# Swapping residues in a minibinder for a bacterial CRM domain-containing protein

The target is a bacterial CRM domain-containing protein.

Target sequence: MLTGKQKRHLRALGHSLKPIIQIGKKEIEEALINEVNAALEHHELIKVKLLESCMLDKHESSEMLARACNAQVAQILGRTFLLYRPAETPVIVLPAAAKPARAQS

Starting binder sequence: DEEKEIEREKRKIKLFIVVIQYQLRQLKKKYKKKNPELAKKIDRALKIFEKKYKAIENPKNFEEVFSFYSKLINLLIREIAEILKLANQ

Here is the predicted structure of the unmutated complex.
Amino acid sequence: MLTGKQKRHLRALGHSLKPIIQIGKKEIEEALINEVNAALEHHELIKVKLLESCMLDKHESSEMLARACNAQVAQILGRTFLLYRPAETPVIVLPAAAKPARAQS
Amino acid sequence: DEEKEIEREKRKIKLFIVVIQYQLRQLKKKYKKKNPELAKKIDRALKIFEKKYKAIENPKNFEEVFSFYSKLINLLIREIAEILKLANQ
């Protein structure tokens, strides 16, 4: 799971990215999932755009696509979202996670 | 507004089915040589999901959408449980 600090780092990196995956009227099919997986293998962090012709909700589609690709959503902004999946040897270096602490009731 | 909500729920169901089918195909690839019985079970599950997806083409109201969704969830629980049993042998 990404921490808030890690998400902020990824958002900063993603600011200048162009969306290389576009979801249109065909919505999410297996071919799109394969395309996303291939992009994540090459780039670790990618930007996905929901075209105006896409009727999918951005929160549901980003969550489901992230699950299908074993990736995490780093940002949802307008009709774009960032997906992150580290390579086996990560190129993107995330800030270290703080020591985990559980909230007590 | 009911028609818009029905179409939105149909899109959710379609998305859910597509993701499940994709994950099952990846699992089939993983076990094709190691456990051919598991791969056959996964193939049968994929055919069942394809058939169930076709059955939701034109729901008339939320009750039909909810009924389909409930049946799909029960099918998923049953089929995944069987697949996991075979994978843990």

All structures and binding outcomes here are computed rather than measured, and reflect how a prediction judges each interface.

## Round 1: V18->T + E57->K

On the binder's first helix, V18 rests against target E29, while E57 on its second helix has no lasting contact with the target. The predicted verdict on this variant is an improved binder, so it replaces the starting design as the current lead.

T18 still rests against target E29, and K57 stays out of the interface. Threonine is about the size of valine but carries a hydroxyl, which may suit a charged neighbor better. The contacts are unchanged, though, and neither swap can be credited alone.

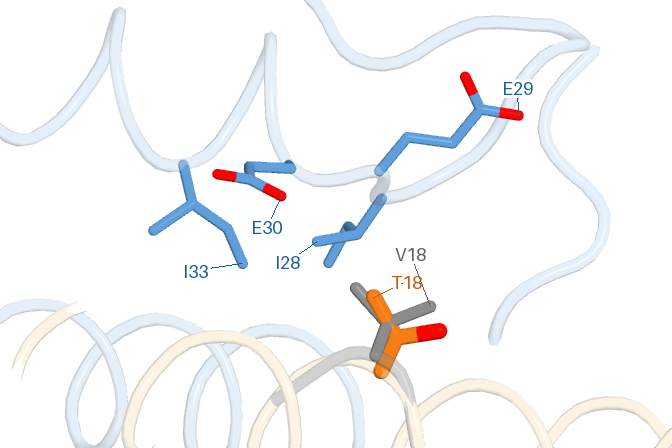
V18->T beside target I28, E29, E30 and I33, with the old side chain in gray, the new one in orange and target residues in blue. These views use one predicted model apiece and draw its polar contacts as dashes; some don't hold up in repeat predictions, and the text doesn't count them.

## Round 2: I20->Y + Y22->L

Both positions are on the binder's first helix. I20 has no regular partner on the target, while Y22 lies against target E30 and I33 and hydrogen bonds to N34 and N37. The predicted effect is that binding gets much weaker, and the current lead stays.

The variant cannot be placed reliably on the target. Leucine has neither tyrosine's broad ring nor its hydrogen-bonding hydroxyl, which is a plausible cause, although the added bulk at position 20 could also contribute.

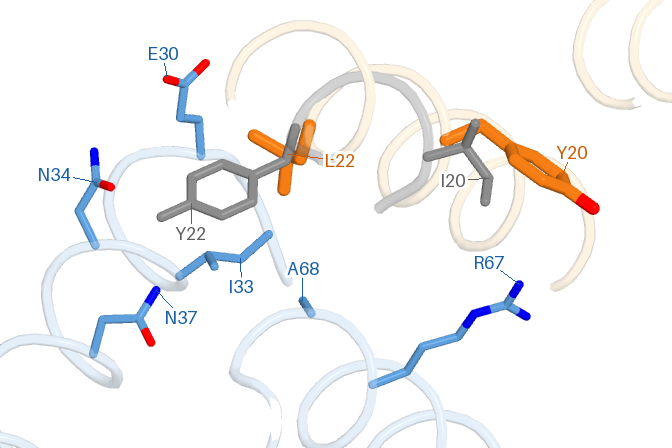
I20->Y + Y22->L overlaid on the earlier design's pose, with target E30, I33, N34, N37, R67 and A68.

## Round 3: L15->I + V19->S

On the binder's first helix, L15 nestles against target I28, S61 and M64, and V19, one turn along, meets target M64 and A68. This variant comes out with a large loss in predicted affinity and is dropped.

No convincing bound arrangement emerges. Isoleucine branches closer to the backbone than leucine, and serine replaces a greasy side chain with a small polar one. Either could spoil the hydrophobic fit around target M64.

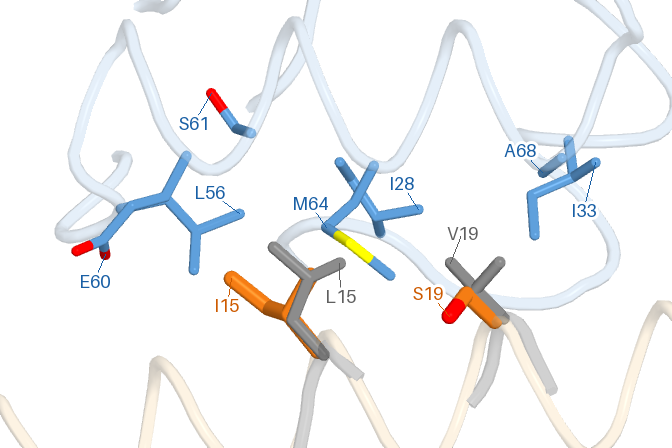
L15->I + V19->S overlaid on the earlier design's pose, near target I28, S61, M64 and A68.

## Round 4: Y22->V + R25->K

Binder Y22 contacts target E30, I33, N34 and N37, and binder R25, a turn further along the same helix, forms a salt bridge with target E30. Modelled engagement of the target wanes sharply, so neither swap is kept.

The variant's position on the target is too uncertain to assign contacts. Valine is much shorter than tyrosine and cannot replace its side-chain hydrogen bonds. Lysine keeps the positive charge but lacks arginine's flat, forked tip, which pairs well with a carboxylate, so both swaps may cost something.

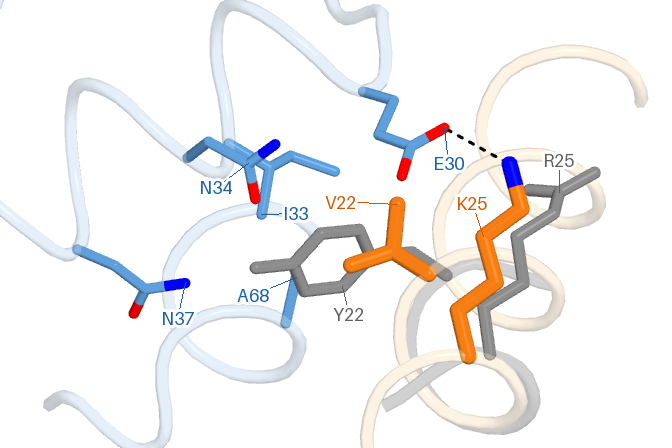
Y22->V + R25->K with target E30, I33, N34 and N37.

## Round 5: Q23->E

Q23, on the binder's first helix, hydrogen bonds to the backbone of target R67. After this swap, the binder is expected to gain affinity over the current lead, and E23 is carried forward.

E23 lies against target R67 and forms a salt bridge with it, while binder F16 loses its packing against target M64. Glutamate has nearly the shape of glutamine, and this is the only swap, so the gain probably comes from placing a negative charge beside the arginine.

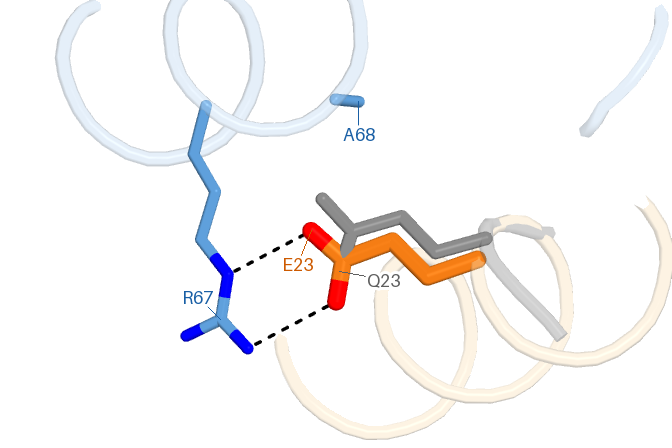
Q23->E with target R67 and A68.

## Round 6: K12->L + V19->I + E23->K

All three sit on the binder's first helix. K12 and E23 form salt bridges with target E60 and R67 respectively, and V19 touches target M64, R67 and A68. The computed verdict is a badly impaired binder, and the current lead stands.

L12 still touches target E60, and I19 keeps target M64 and A68 but not R67. K23 rests on target A68 and hydrogen bonds to N70 and the backbone of R67 and A68. Binder F16 also regains its contact with target M64. Both salt bridges are gone, however, and the new contacts apparently do not make up for them. The larger side chain at position 19 may share the blame.

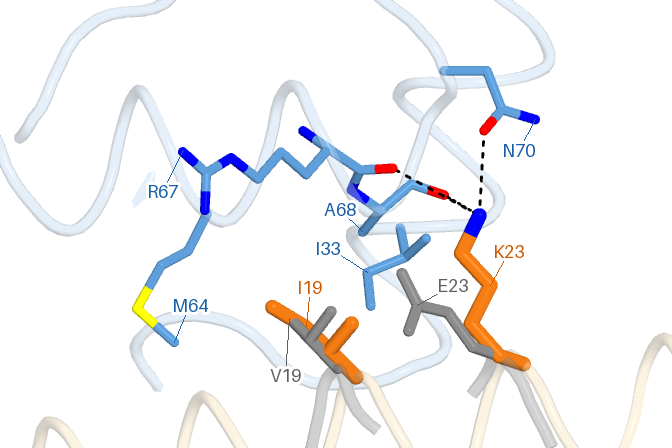
V19->I + E23->K with target M64, R67, A68 and N70.

## Round 7: I20->V + L38->V + I48->K

I20, on the binder's first helix, only grazes target R67, and L38 and I48 on its second helix have no stable target contact. The predicted effect is that binding gets stronger, so all three swaps join the current lead.

V20 grazes target R67 as before, and V38 and K48 remain outside the interface. The contacts do not explain the gain.

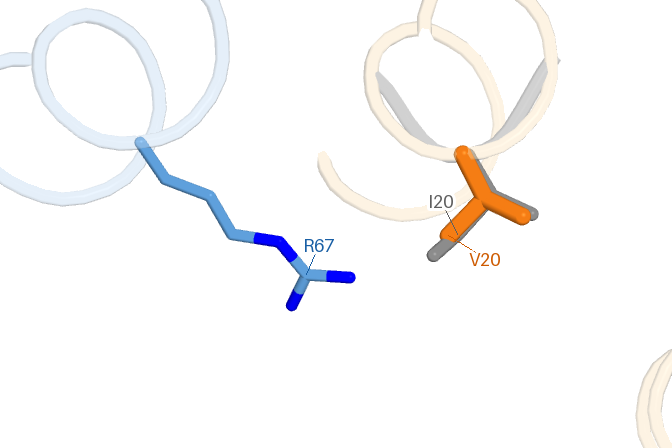
I20->V with target R67.

## Round 8: F16->L + Y22->L

On the binder's first helix, F16 brushes target M64 and R67, while Y22 holds its contacts with target E30, I33, N34 and N37. The variant shows a steep loss in predicted affinity and is set aside.

It has no dependable bound pose. Y22->L has now fared badly with two different companion swaps, which points toward the missing tyrosine as the cause without isolating it.

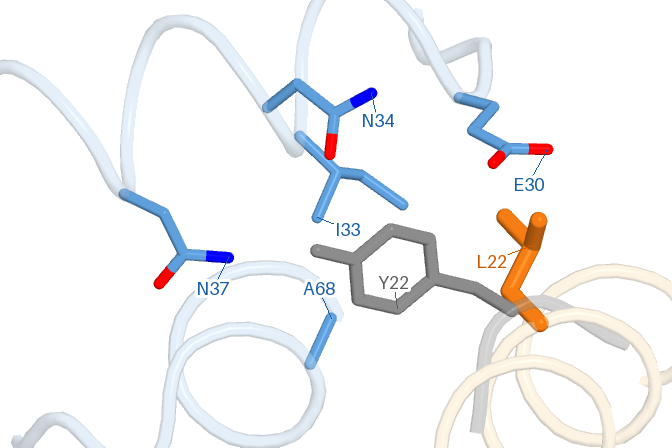
Y22->L overlaid on the earlier design's pose, with target E30, I33, N34 and N37.

## Round 9: K4->E + Y69->F

Neither K4, early in the binder's first helix, nor Y69, on its third, touches the target consistently. Predicted engagement of the target persists about unchanged, and the current lead is retained.

E4 and F69 pick up no contacts. The charge reversal and the lost hydroxyl probably lie too far from the interface to matter.

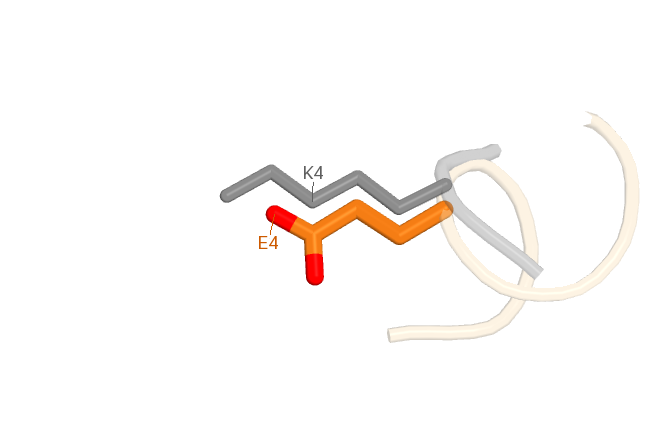
K4->E, with no target residue near enough to draw.

## Round 10: P59->S + I77->A

P59 is in a binder loop and I77 is on the third helix, both without a lasting target contact. After these swaps, the binder is predicted to gain affinity, and this variant becomes the current lead.

S59 and A77 also stay clear of the target, and binder K12 loses its salt bridge with target E60. The contacts offer no reason for the gain, though a subtle adjustment of the binder's fold is possible. The result does suggest that the K12 salt bridge is dispensable.

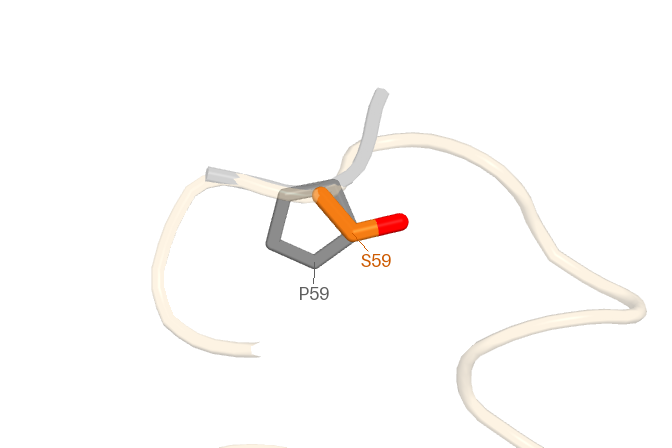
P59->S, with no target residue close enough to show.

## Round 11: K33->G

K33 sits late in the binder's first helix and has no regular target partner. The predicted verdict is a roughly equivalent binder, so the swap is not adopted.

G33 makes no contact either. Glycine tends to destabilize helices, but any such cost here does not seem to reach the interface.

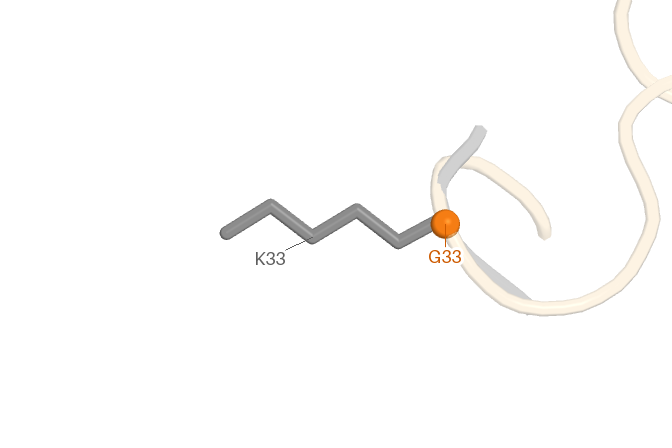
K33->G, with no target residue within drawing range.

## Round 12: L15->F + E23->V

On the binder's first helix, L15 fits against target I28, S61 and M64, and E23 pairs with target R67. The expected effect is that binding gets far weaker, and the current lead is unchanged.

The prediction finds no trustworthy placement for this variant. Phenylalanine is hydrophobic, but its rigid ring may not fit where leucine does, and valine cannot form the salt bridge. The two effects cannot be separated here.

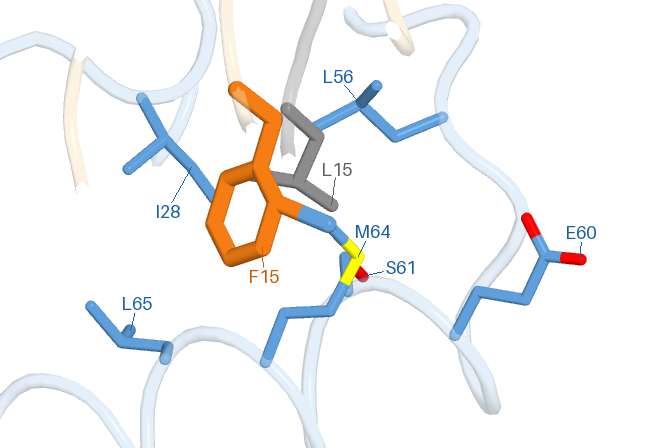
L15->F with target I28, L56, S61, M64 and L65.

## Round 13: E9->L + E23->M

E9, on the binder's first helix, has no stable target contact, while E23 forms its salt bridge with target R67. This variant gives a loss in predicted affinity and is not kept.

L9 stays off the target, M23 rests on target A68 instead of R67, and binder V19 also loses touch with R67. Binder R8 and K12 both gain salt bridges to target E60, apparently without making up the difference. This fits a preference for negative charge at position 23, although E9->L may play a part.

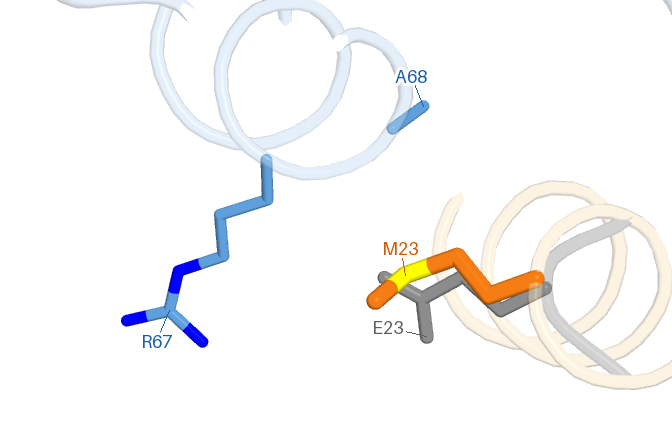
E23->M with target R67 and A68.

## Round 14: L15->H

Binder L15 reaches from the first helix to target I28, S61 and M64. With histidine there, computed engagement of the target falls away sharply, so leucine stays.

No reliable pose is found, and this time a single swap is responsible. A polar ring is probably a poor match for the greasy side chains of target I28 and M64. The isoleucine and phenylalanine variants hint that shape matters too, though each carries a second swap.

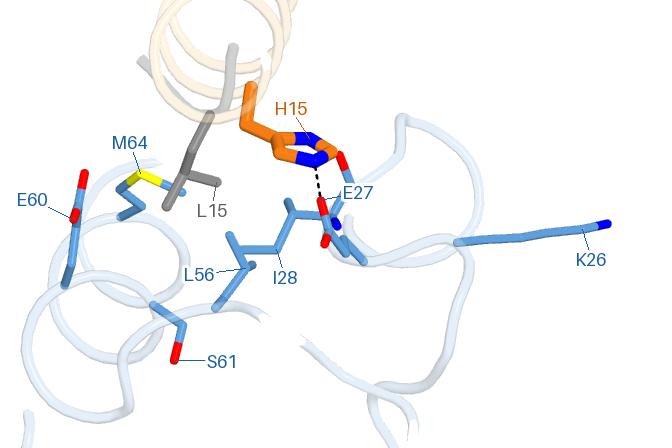
L15->H with target I28, L56, S61 and M64.

## Round 15: K41->R

K41, on the binder's second helix, makes no persistent contact with the target. After this swap, the binder is expected to be about level in affinity with the current lead, which stays in place.

R41 keeps the positive charge and remains outside the interface, which probably explains the tie. Binder R11 gains packing against target E27, with no clear benefit.

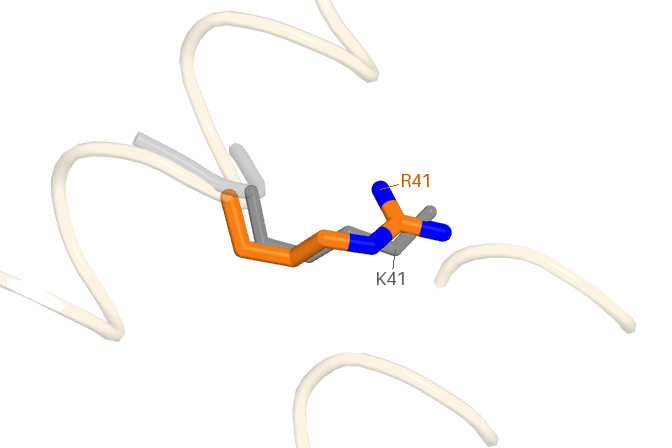
K41->R, with no target residue near enough to appear.

## Round 16: S67->K + L84->Q

S67 and L84 both belong to the binder's third helix, and neither has a steady partner on the target. The modelled verdict is an essentially equivalent binder, and the swaps are left behind.

Binder K67 and Q84 form no target contacts, so these sites appear to accept long polar side chains without affecting the interface.

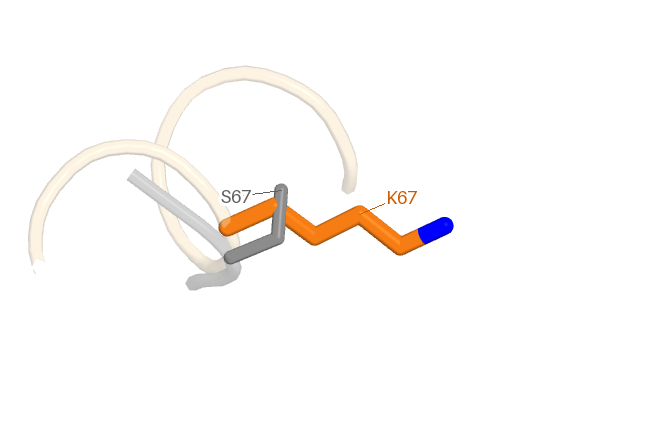
Binder S67->K, with no target residue close enough to draw.

## Round 17: K4->E + I42->A + F66->K

K4, I42 and F66 lie on the binder's first, second and third helices respectively, all without lasting target contacts. The predicted effect is that binding gets neither clearly stronger nor weaker, so the current lead holds.

None of the new side chains engages the target, though binder R11 again settles against target E27. The modelled interface seems to tolerate the removal of two large hydrophobic side chains, but that says little about the binder's own stability.

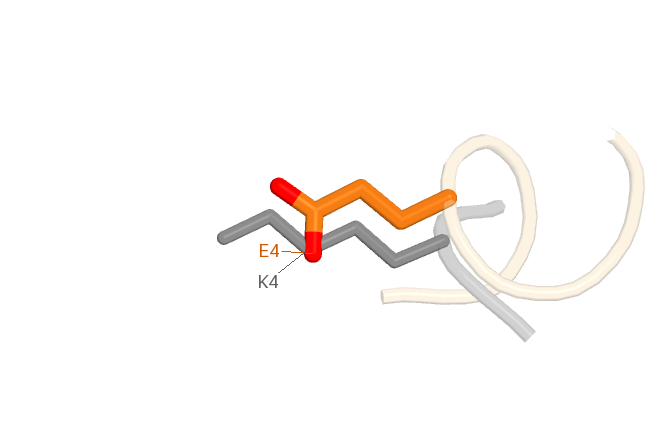
K4->E, with no target residue in drawing range.

## Round 18: E7->Q + I17->V

E7 and I17 are on the binder's first helix, and neither contacts the target consistently. This variant lands near parity in predicted affinity and is not carried forward.

Q7 and V17 make no contacts either. Even on the helix that meets the target, conservative swaps seem to matter little at these two noncontacting sites.

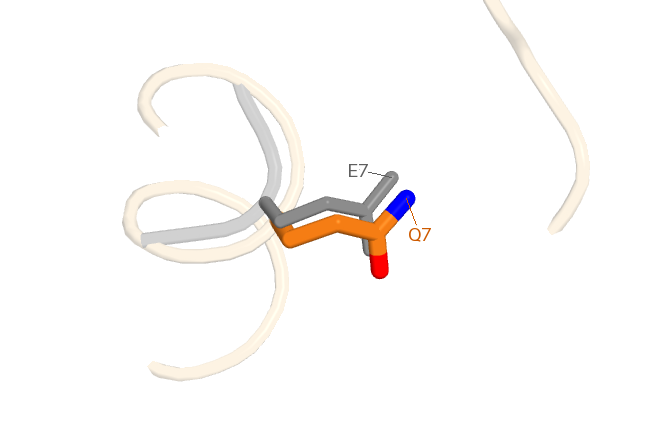
E7->Q, with no target residue near enough to show.

## The resulting design and what the target favors

The best design overall comes from round 10, and its predicted binding is far better than that of the start. It carries V18->T + I20->V + Q23->E + L38->V + I48->K + E57->K + P59->S + I77->A, and its interface is modelled with confidence.

Final binder sequence: DEEKEIEREKRKIKLFITVVQYELRQLKKKYKKKNPEVAKKIDRALKKFEKKYKAIKNSKNFEEVFSFYSKLINLLAREIAEILKLANQ

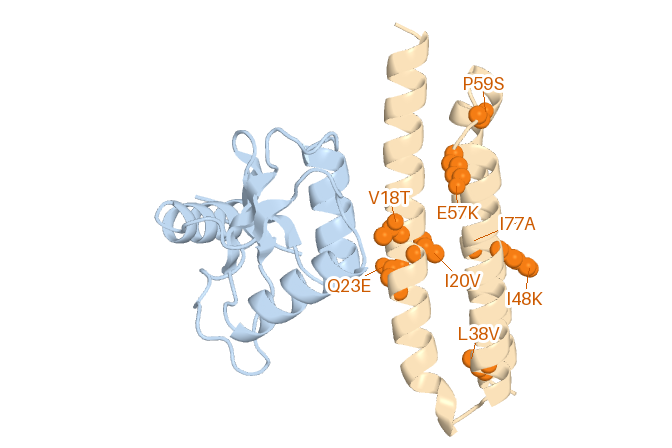
The whole final complex, with the target in pale blue, the binder in pale orange and side chains that differ from the start as orange spheres.

The predictions favor an interface carried by one face of the binder's first helix. At its hydrophobic center, leucine at position 15 fits against target I28, S61 and M64, and valine at 19 meets target M64, R67 and A68. Tyrosine at 22 offers both a ring to lie against target E30 and I33 and hydrogen bonds to N34 and N37. Glutamate at 23 matches the positive charge of target R67. The cases for L15 and E23 rest on single swaps, while those for V19 and Y22 are inferred from combinations.

Around this center, the favored binder meets acidic target residues with polar or positive side chains: T18 against target E29, R25 in a salt bridge with target E30, and K12 against target E60, where a salt bridge appears optional. Binder R11 rests on target M55 and hydrogen bonds to its backbone. Swaps away from this face are mostly neutral, and sometimes help for reasons the contacts do not reveal.

The predictions argue against histidine at position 15 and, less directly, against isoleucine or phenylalanine there. They also disfavor the variants carrying serine or isoleucine at 19, an aliphatic side chain at 22, or a positive or hydrophobic one at 23.